# Nanobody variants against a YkgJ family cysteine cluster protein

The target is a YkgJ family cysteine cluster protein from Pyrodictiaceae, and the binder is a nanobody. The structures and the effect of every edit are computed predictions, not measurements.

Target sequence: MPVLQLALRLQGLVLNHHPLERRLNFLRRNTVKILLSVSTSPPELRLACSIGSRYCAKCCYGTEMPLSKEDIKRIMSLGYEIHEFVKVEADGIPRLKNVNGHCVFLDEDTGRCKIYPWRPLGCRLYPLVYVDGTGPGFDEYCPLVKLLTDDEKNLIIKRLGKYLLKLVEEVYG

Starting design: QLQLVESGGGLVQAGGSMRLSCAASRNIERFTMGWHRQAPGKQRELVAKISGDSTVYADSVKGRFTISRDNTKNTVYLQMNSLKVEDTAVYYCAAFHKQGERRYWGQGTQVTVSS

This is the structural model for those sequences.
């Protein structure tokens, strides 16, 4: 079976899981769903990125997402070779590889990530990012960030900020 | 890889105006674009930055400088009015990729304000 088709099948099996959705639904009920998963492994921030029958995928264009050692191991366990998805930049940091201006794992036809359940930690936390000189913050390039209230942003930082800081320390530290 | 090239610097009299430009090698929409400056013997400091429609200015330039960008031309601008001798510095264009926590710099352009 081609590695691409296997990855698509595995992606489909996990994408519908939203652990702890009840706690986020307690805090918000609008058309833009914000799902804060604090499952024991791995943590994630899920925003409702659907646009009709497609996904937004804006964050996958021009990606510079850094990869932890654990991220690389996880993705290789799906059958990918490191050269297929890792680019080491001049700063020595392993990052997701782009092809034609977008992440190698992006399916442009659907806007879906081919390895969604196994995404790098940084992708799981995005749009939560480390803002230089300030600490955990948000990337306004994601269109859903403007829909977050300050209280929601503070809750996200409180719950997920420590995982972001661990990633930053490993990759940049 | 993002390349940034500044232009528009030079010599200007105090009280005058100058416009700096920064051409980027690719689309800048996802970046926080900014201008920094470094005067002799001083640390590089933020002058202005723009992310989407949001702008931030150093206190020393508020009301005098305006940052703007044209995403269709992949260019960011710094309009500098009411220039003072203390604005003399090398001005650097910067782009910050928040997802990647990576900053790109131009080579700088000299601005010299004479009294």

Residues are numbered sequentially along each chain, not by an antibody scheme.

The starting design sits on the target mainly through CDR3, from Phe96 to Tyr104. This loop spans the target's Gly62 to Met65 segment, a patch formed by Tyr130, Asp132 and Tyr172, and the strand residues Glu89 and Arg95. From CDR1, Glu29 and Arg30 form salt bridges with target Lys58 and Asp139, respectively. Each design is made from and compared with the reference, the best design so far, beginning with this one.

## 1. Glycine 100 to phenylalanine

Changing glycine 100 to phenylalanine in CDR3 is predicted to weaken binding greatly. The glycine backbone hydrogen-bonds to target Arg95 and Tyr172, a close approach that probably leaves little room for a ring. With phenylalanine, the binder cannot be placed reliably.

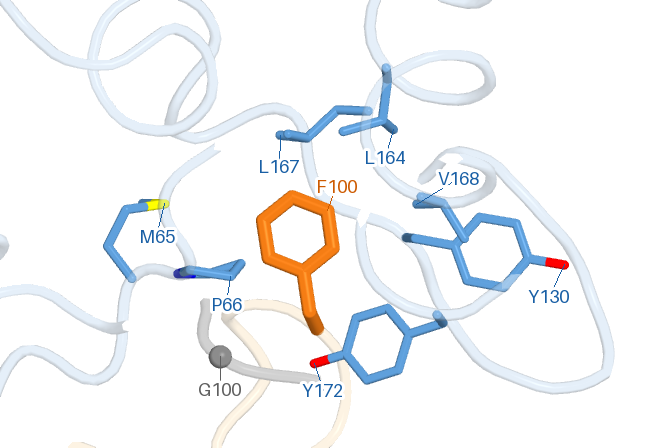
Glycine 100 (gray) to phenylalanine (orange), with target residues in blue, including Met65, Tyr130 and Tyr172. The close-ups each come from a single predicted structure, whose polar contacts are dashed; some don't hold up in repeat predictions, and the text doesn't count them.

## 2. Glycine 100 to tryptophan

With glycine 100 to tryptophan, predicted affinity decreases sharply. No dependable binding arrangement emerges, so the new contacts are unknown. The still larger indole plausibly keeps the backbone away from target Arg95 and Tyr172.

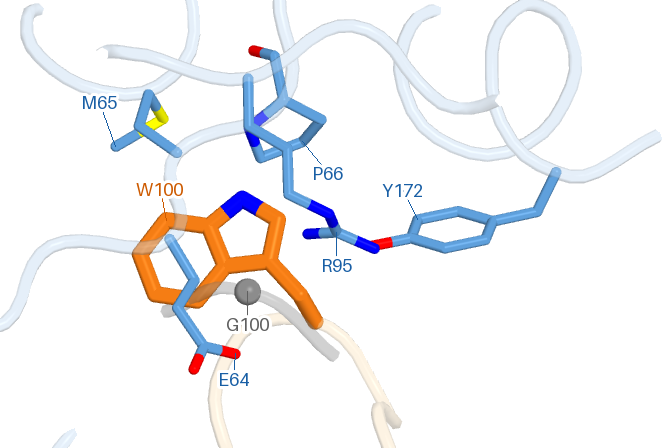
Glycine 100 to tryptophan, with target Glu64, Arg95 and Tyr172.

## 3. Histidine 97 to tyrosine

The CDR3 edit histidine 97 to tyrosine is predicted to weaken binding. Both rings hydrogen-bond to the backbone of target Gly62 and rest against Glu64. The binder shifts, bringing its Arg30 against target Cys59 and its Arg102 into a salt bridge with target Asp91. These contacts do not explain the decline.

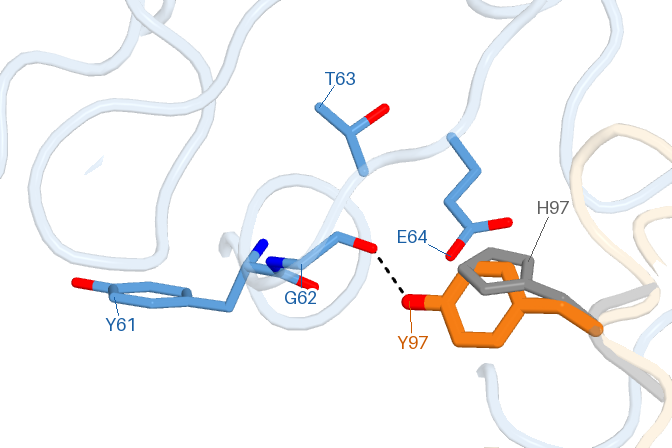
Histidine 97 to tyrosine, beside target Tyr61 through Glu64.

## 4. Glycine 100 to tyrosine

Editing glycine 100 to tyrosine brings a large decrease in predicted affinity. The binder's placement is again uncertain, and adding a hydroxyl to the ring offers no rescue. All three aromatics may be too bulky beside target Arg95 and Tyr172, or the loop may need a backbone shape that glycine adopts more easily.

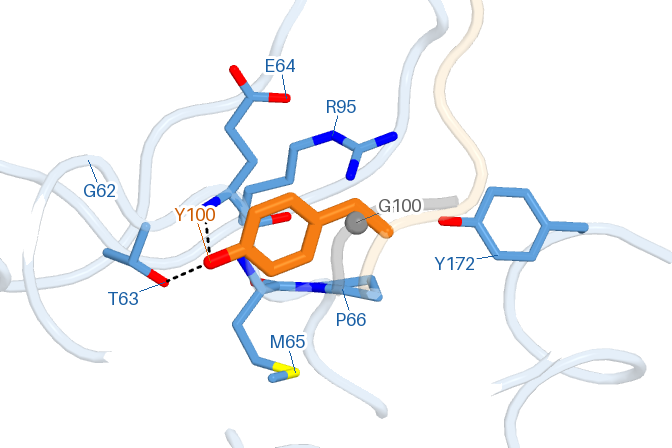
Glycine 100 to tyrosine, with target Met65, Arg95 and Tyr172.

## 5. Glutamate 101 to histidine

Changing glutamate 101 to histidine in CDR3 is predicted to strengthen binding. The glutamate lies against target Tyr130 and Tyr172, but its negative charge is close to that of target Asp132. In a shifted pose, histidine keeps both tyrosine contacts and also touches and hydrogen-bonds to the aspartate. Relief of charge repulsion is a likely reason for the gain. This design becomes the reference.

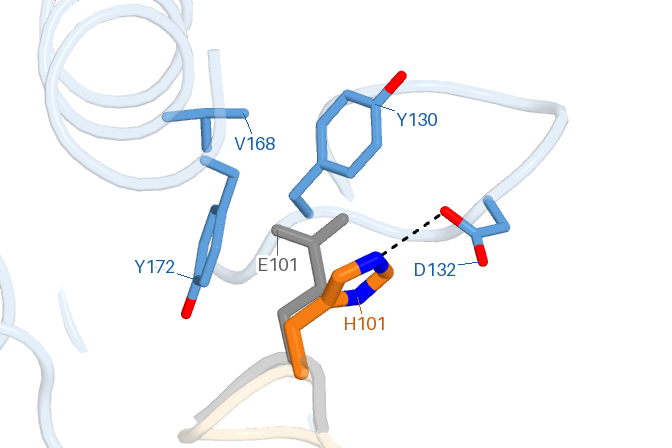
Glutamate 101 to histidine, with target Tyr130, Asp132 and Tyr172.

## 6. Histidine 97 to arginine

For histidine 97 to arginine, predicted affinity falls steeply. The binder moves, and the residue leaves target Gly62 and Glu64 to lie against Val131. Binder Arg30 also loses its hydrogen bonds to the backbone of target Cys59, Tyr61 and Gly62. A long, flexible cation seems a poor substitute for the compact ring, even near an acidic residue.

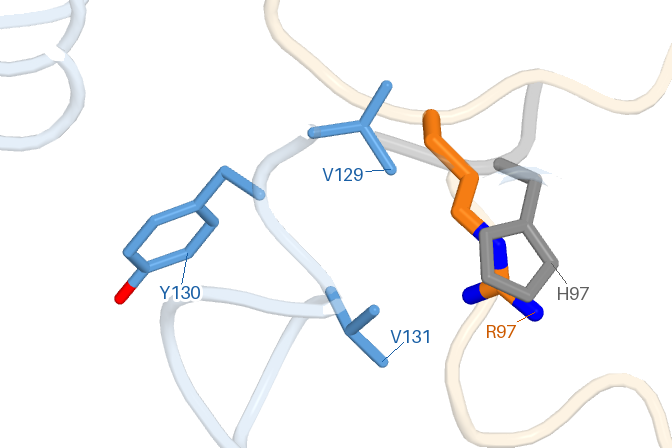
Histidine 97 to arginine near target Val129, Tyr130 and Val131, with the old binder laid onto the new pose.

## 7. Phenylalanine 96 to tyrosine

With phenylalanine 96 to tyrosine in CDR3, predicted affinity increases. In the reference, Phe96 has no consistent contact with the target. Tyrosine rests on target Asp132 and hydrogen-bonds to its backbone, suggesting that the hydroxyl anchors the ring. Binder Arg30 regains its salt bridge with target Asp139, while binder His101 loses its hydrogen bond to Asp132. The new reference carries Tyr96 and His101.

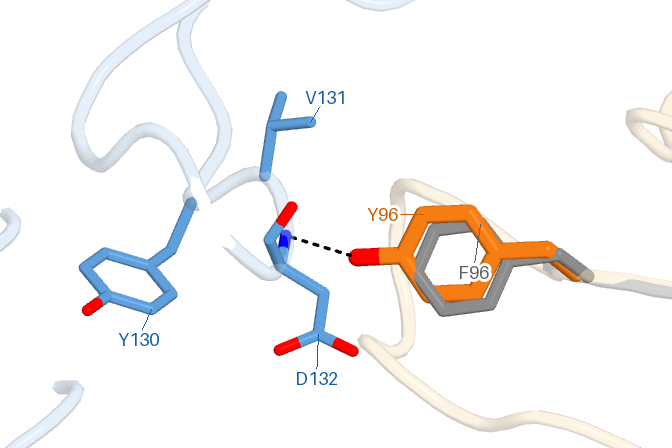
Phenylalanine 96 to tyrosine, with target Tyr130, Val131 and Asp132.

## 8. Glutamate 29 to arginine

The CDR1 edit glutamate 29 to arginine is predicted to weaken binding. Glutamate pairs with Lys58 on a target helix and leans on target Tyr141. Reversing the charge would put two cations together, which may be why the binder adopts a different pose, with the arginine only grazing target Asp132.

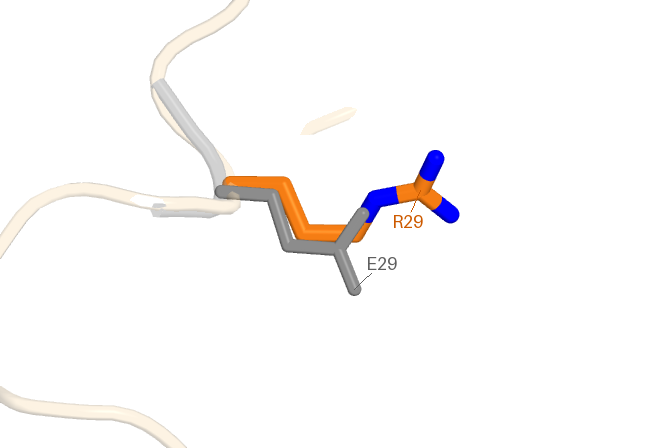
Glutamate 29 to arginine, with the old binder laid onto the new pose and no target residue close enough to draw.

## 9. Arginine 103 to glycine

Changing arginine 103 to glycine in CDR3 lowers predicted affinity greatly. The side chain that forms a salt bridge with target Asp132 is gone, and no trustworthy pose results. Both the missing contact and added loop flexibility could contribute.

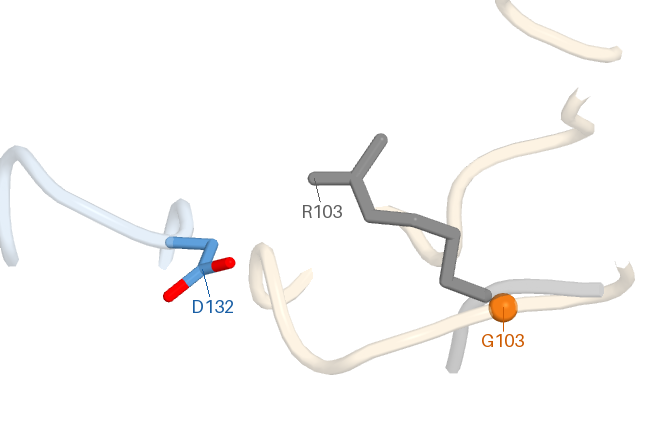
Arginine 103 to glycine near target Asp132, with the variant laid onto the earlier design's pose.

## 10. Tyrosine 96 to arginine

Tyrosine 96 to arginine is predicted to weaken binding substantially. Arginine still touches target Asp132, exchanging the backbone hydrogen bond for a salt bridge. However, binder His97 loses its bond to target Gly62, and binder Gln99 loses target Cys59 and Tyr126 while gaining a bond to the Met65 backbone. The new charge pair apparently cannot offset the disturbance along CDR3.

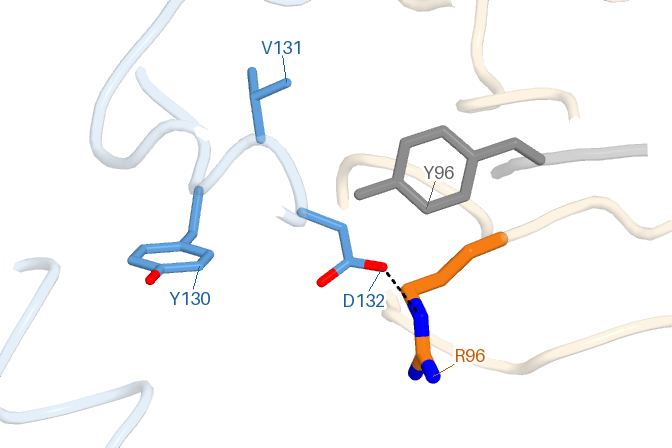
Tyrosine 96 to arginine, with target Tyr130, Val131 and Asp132.

## 11. Arginine 102 to tyrosine

After the CDR3 edit arginine 102 to tyrosine, predicted affinity decreases. Arginine forms a salt bridge with target Glu89, though it also lies against the like-charged Arg95. Tyrosine settles on target Glu64 instead, and binder Tyr104 loses its packing there. Binder Lys98 and Gln99 gain contacts, but the lost ones appear to matter more.

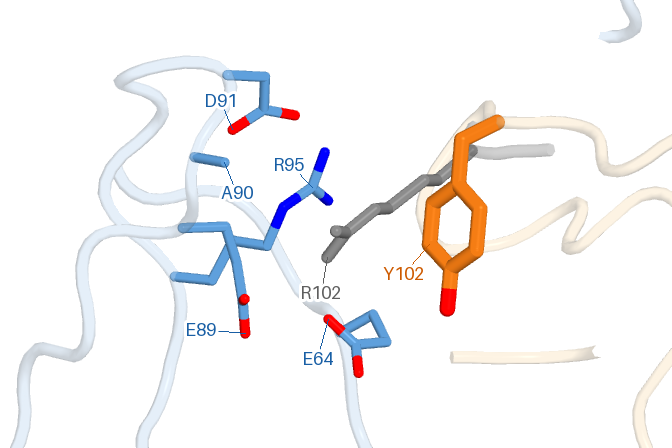
Arginine 102 to tyrosine, with target Glu64, Glu89 and Arg95.

## 12. Arginine 30 to leucine

Editing arginine 30 to leucine in CDR1 causes a large drop in predicted affinity. Arginine hydrogen-bonds to the backbone of target Cys59, Tyr61 and Gly62, pairs with Asp139 and lies against Tyr141. Leucine's side chain can make none of the polar contacts and meets target Val131 in a shifted pose. Binder Glu29 loses target Lys58 and Tyr141, and binder Tyr96 loses its bond to target Asp132.

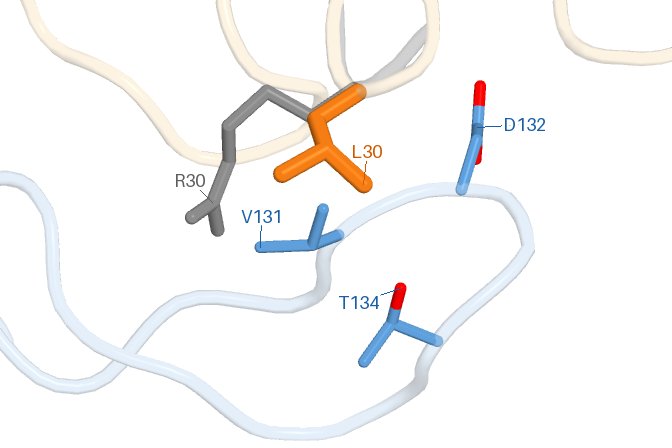
Arginine 30 to leucine near target Val131, Asp132 and Thr134, with the old binder laid onto the new pose.

## 13. Lysine 98 to isoleucine

Lysine 98 to isoleucine in CDR3 leaves predicted affinity about unchanged. Lysine touches target Val131 and Asp139 and forms a salt bridge with Glu140. Isoleucine sits against target Val129 and Asp139, and binder Arg30 loses its salt bridge. Nonpolar packing may make up for the missing charge pairs. The reference keeps lysine.

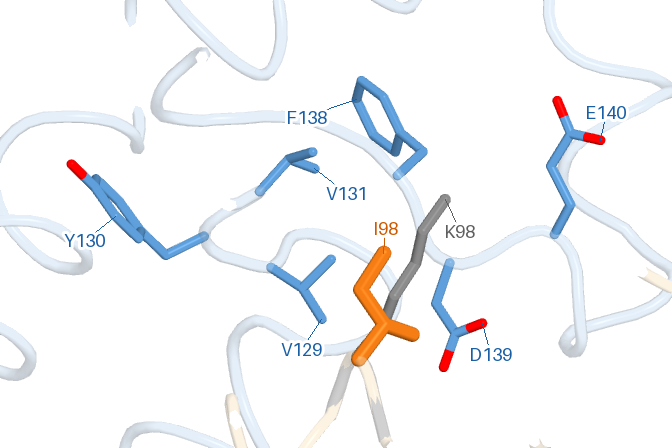
Lysine 98 to isoleucine, with target Val129, Val131, Asp139 and Glu140.

## 14. Arginine 30 to phenylalanine

Changing arginine 30 to phenylalanine is predicted to weaken binding severely. The ring stays at the same site, against target Tyr61, Gly62 and Tyr141, but lacks arginine's hydrogen bonds and salt bridge. Added contacts from binder Tyr96 and Gln99 do not compensate. Together with leucine, this suggests that the site needs polar interactions as well as bulk.

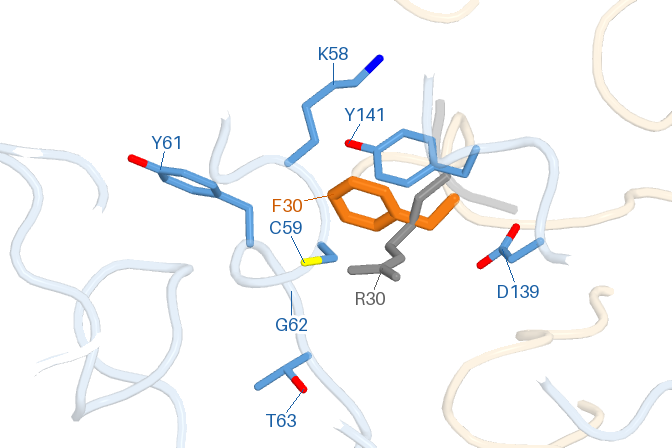
Arginine 30 to phenylalanine, with target Tyr61, Gly62, Asp139 and Tyr141.

## 15. Tyrosine 104 to tryptophan

With tyrosine 104 to tryptophan in CDR3, predicted affinity decreases sharply. Tyrosine lies against target Glu64 and hydrogen-bonds to it, whereas tryptophan finds no lasting partner. The binder shifts, and its Arg30 loses bonds to target Tyr61, Gly62 and Asp139. The larger ring, the missing hydroxyl or both may be responsible.

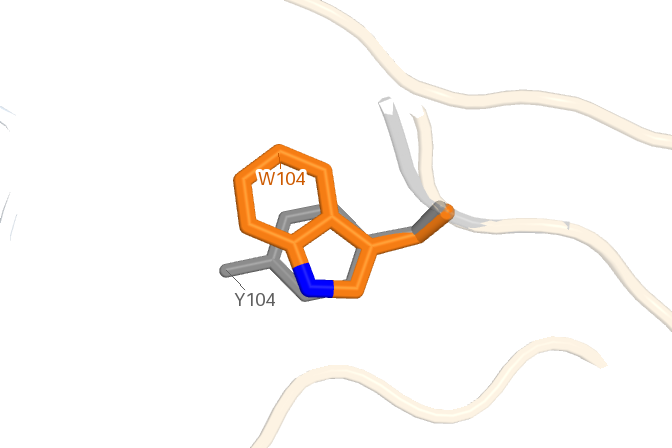
Tyrosine 104 to tryptophan, with the old binder laid onto the new pose and no target residue near enough to show.

## 16. Histidine 97 to valine

Histidine 97 to valine is predicted to weaken binding greatly. Valine's side chain cannot reproduce the hydrogen bond to the target Gly62 backbone, and the binder has no reliable pose. Of the replacements here, only tyrosine keeps that bond and the packing on target Glu64, and it costs least, suggesting that a polar ring suits the site.

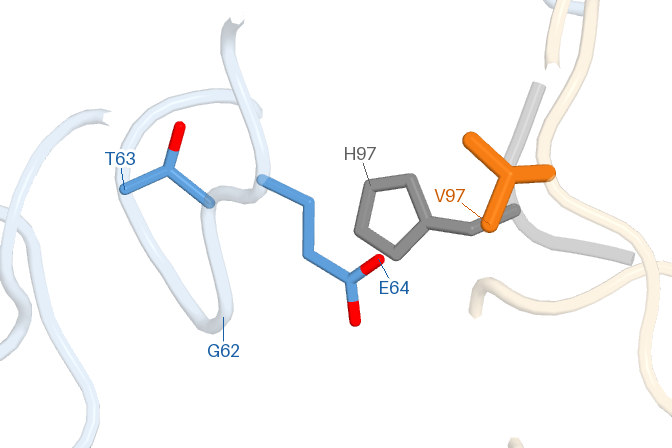
Histidine 97 to valine near target Gly62, Thr63 and Glu64, with the variant laid onto the earlier design's pose.

## 17. Arginine 103 to tyrosine

For arginine 103 to tyrosine, predicted affinity increases. The salt bridge with target Asp132 gives way to a hydrogen bond and packing against the same residue. Given the glycine result, this position seems to need a side chain that reaches the aspartate, and a rigid, neutral ring may serve better than a flexible cation. The edit is kept.

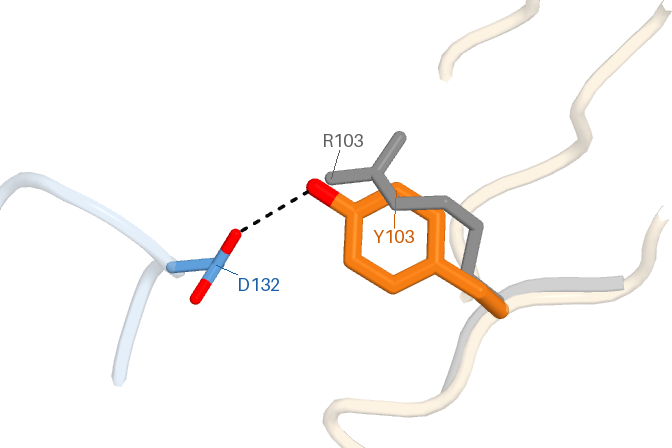
Arginine 103 to tyrosine, beside target Asp132.

## The final design

Design 17 is the best overall, combining glutamate 101 to histidine, phenylalanine 96 to tyrosine and arginine 103 to tyrosine. Its predicted affinity is far higher than that of the start, and its interface is modelled with confidence.

Final sequence: QLQLVESGGGLVQAGGSMRLSCAASRNIERFTMGWHRQAPGKQRELVAKISGDSTVYADSVKGRFTISRDNTKNTVYLQMNSLKVEDTAVYYCAAYHKQGHRYYWGQGTQVTVSS

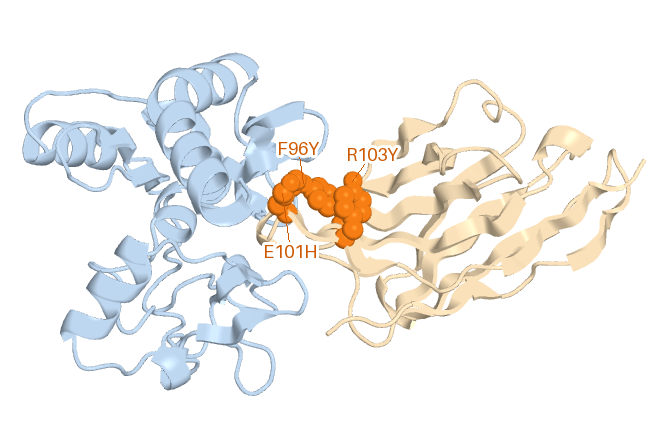
The whole final complex, with the target pale blue, the binder pale orange and the changed side chains Tyr96, His101 and Tyr103 as orange spheres.

## What this target wants from a binder

Around target Asp132, the predictions favor rings that can both pack and hydrogen-bond: tyrosine at binder positions 96 and 103, and histidine at 101. A salt bridge is not automatically better, since arginine makes one from either 96 or 103 and still trails tyrosine.

Along the target's Cys59 to Glu64 stretch, they favor precise polar contacts: binder Arg30 and His97 bonding to the backbone, and Tyr104 bonding to the glutamate. Binder Gln99 also bonds here, though it is never varied. Binder Glu29 and Arg102 supply charges complementary to target Lys58 and Glu89, Gly100 lets the binder backbone approach closely, and position 98 accepts lysine or isoleucine.

In the binder, the predictions argue against aromatics at 100, an acid at 101, hydrophobic replacements at 30, arginine at 29 or 96, tyrosine at 102, glycine at 103, tryptophan at 104, and tyrosine, arginine or valine at 97.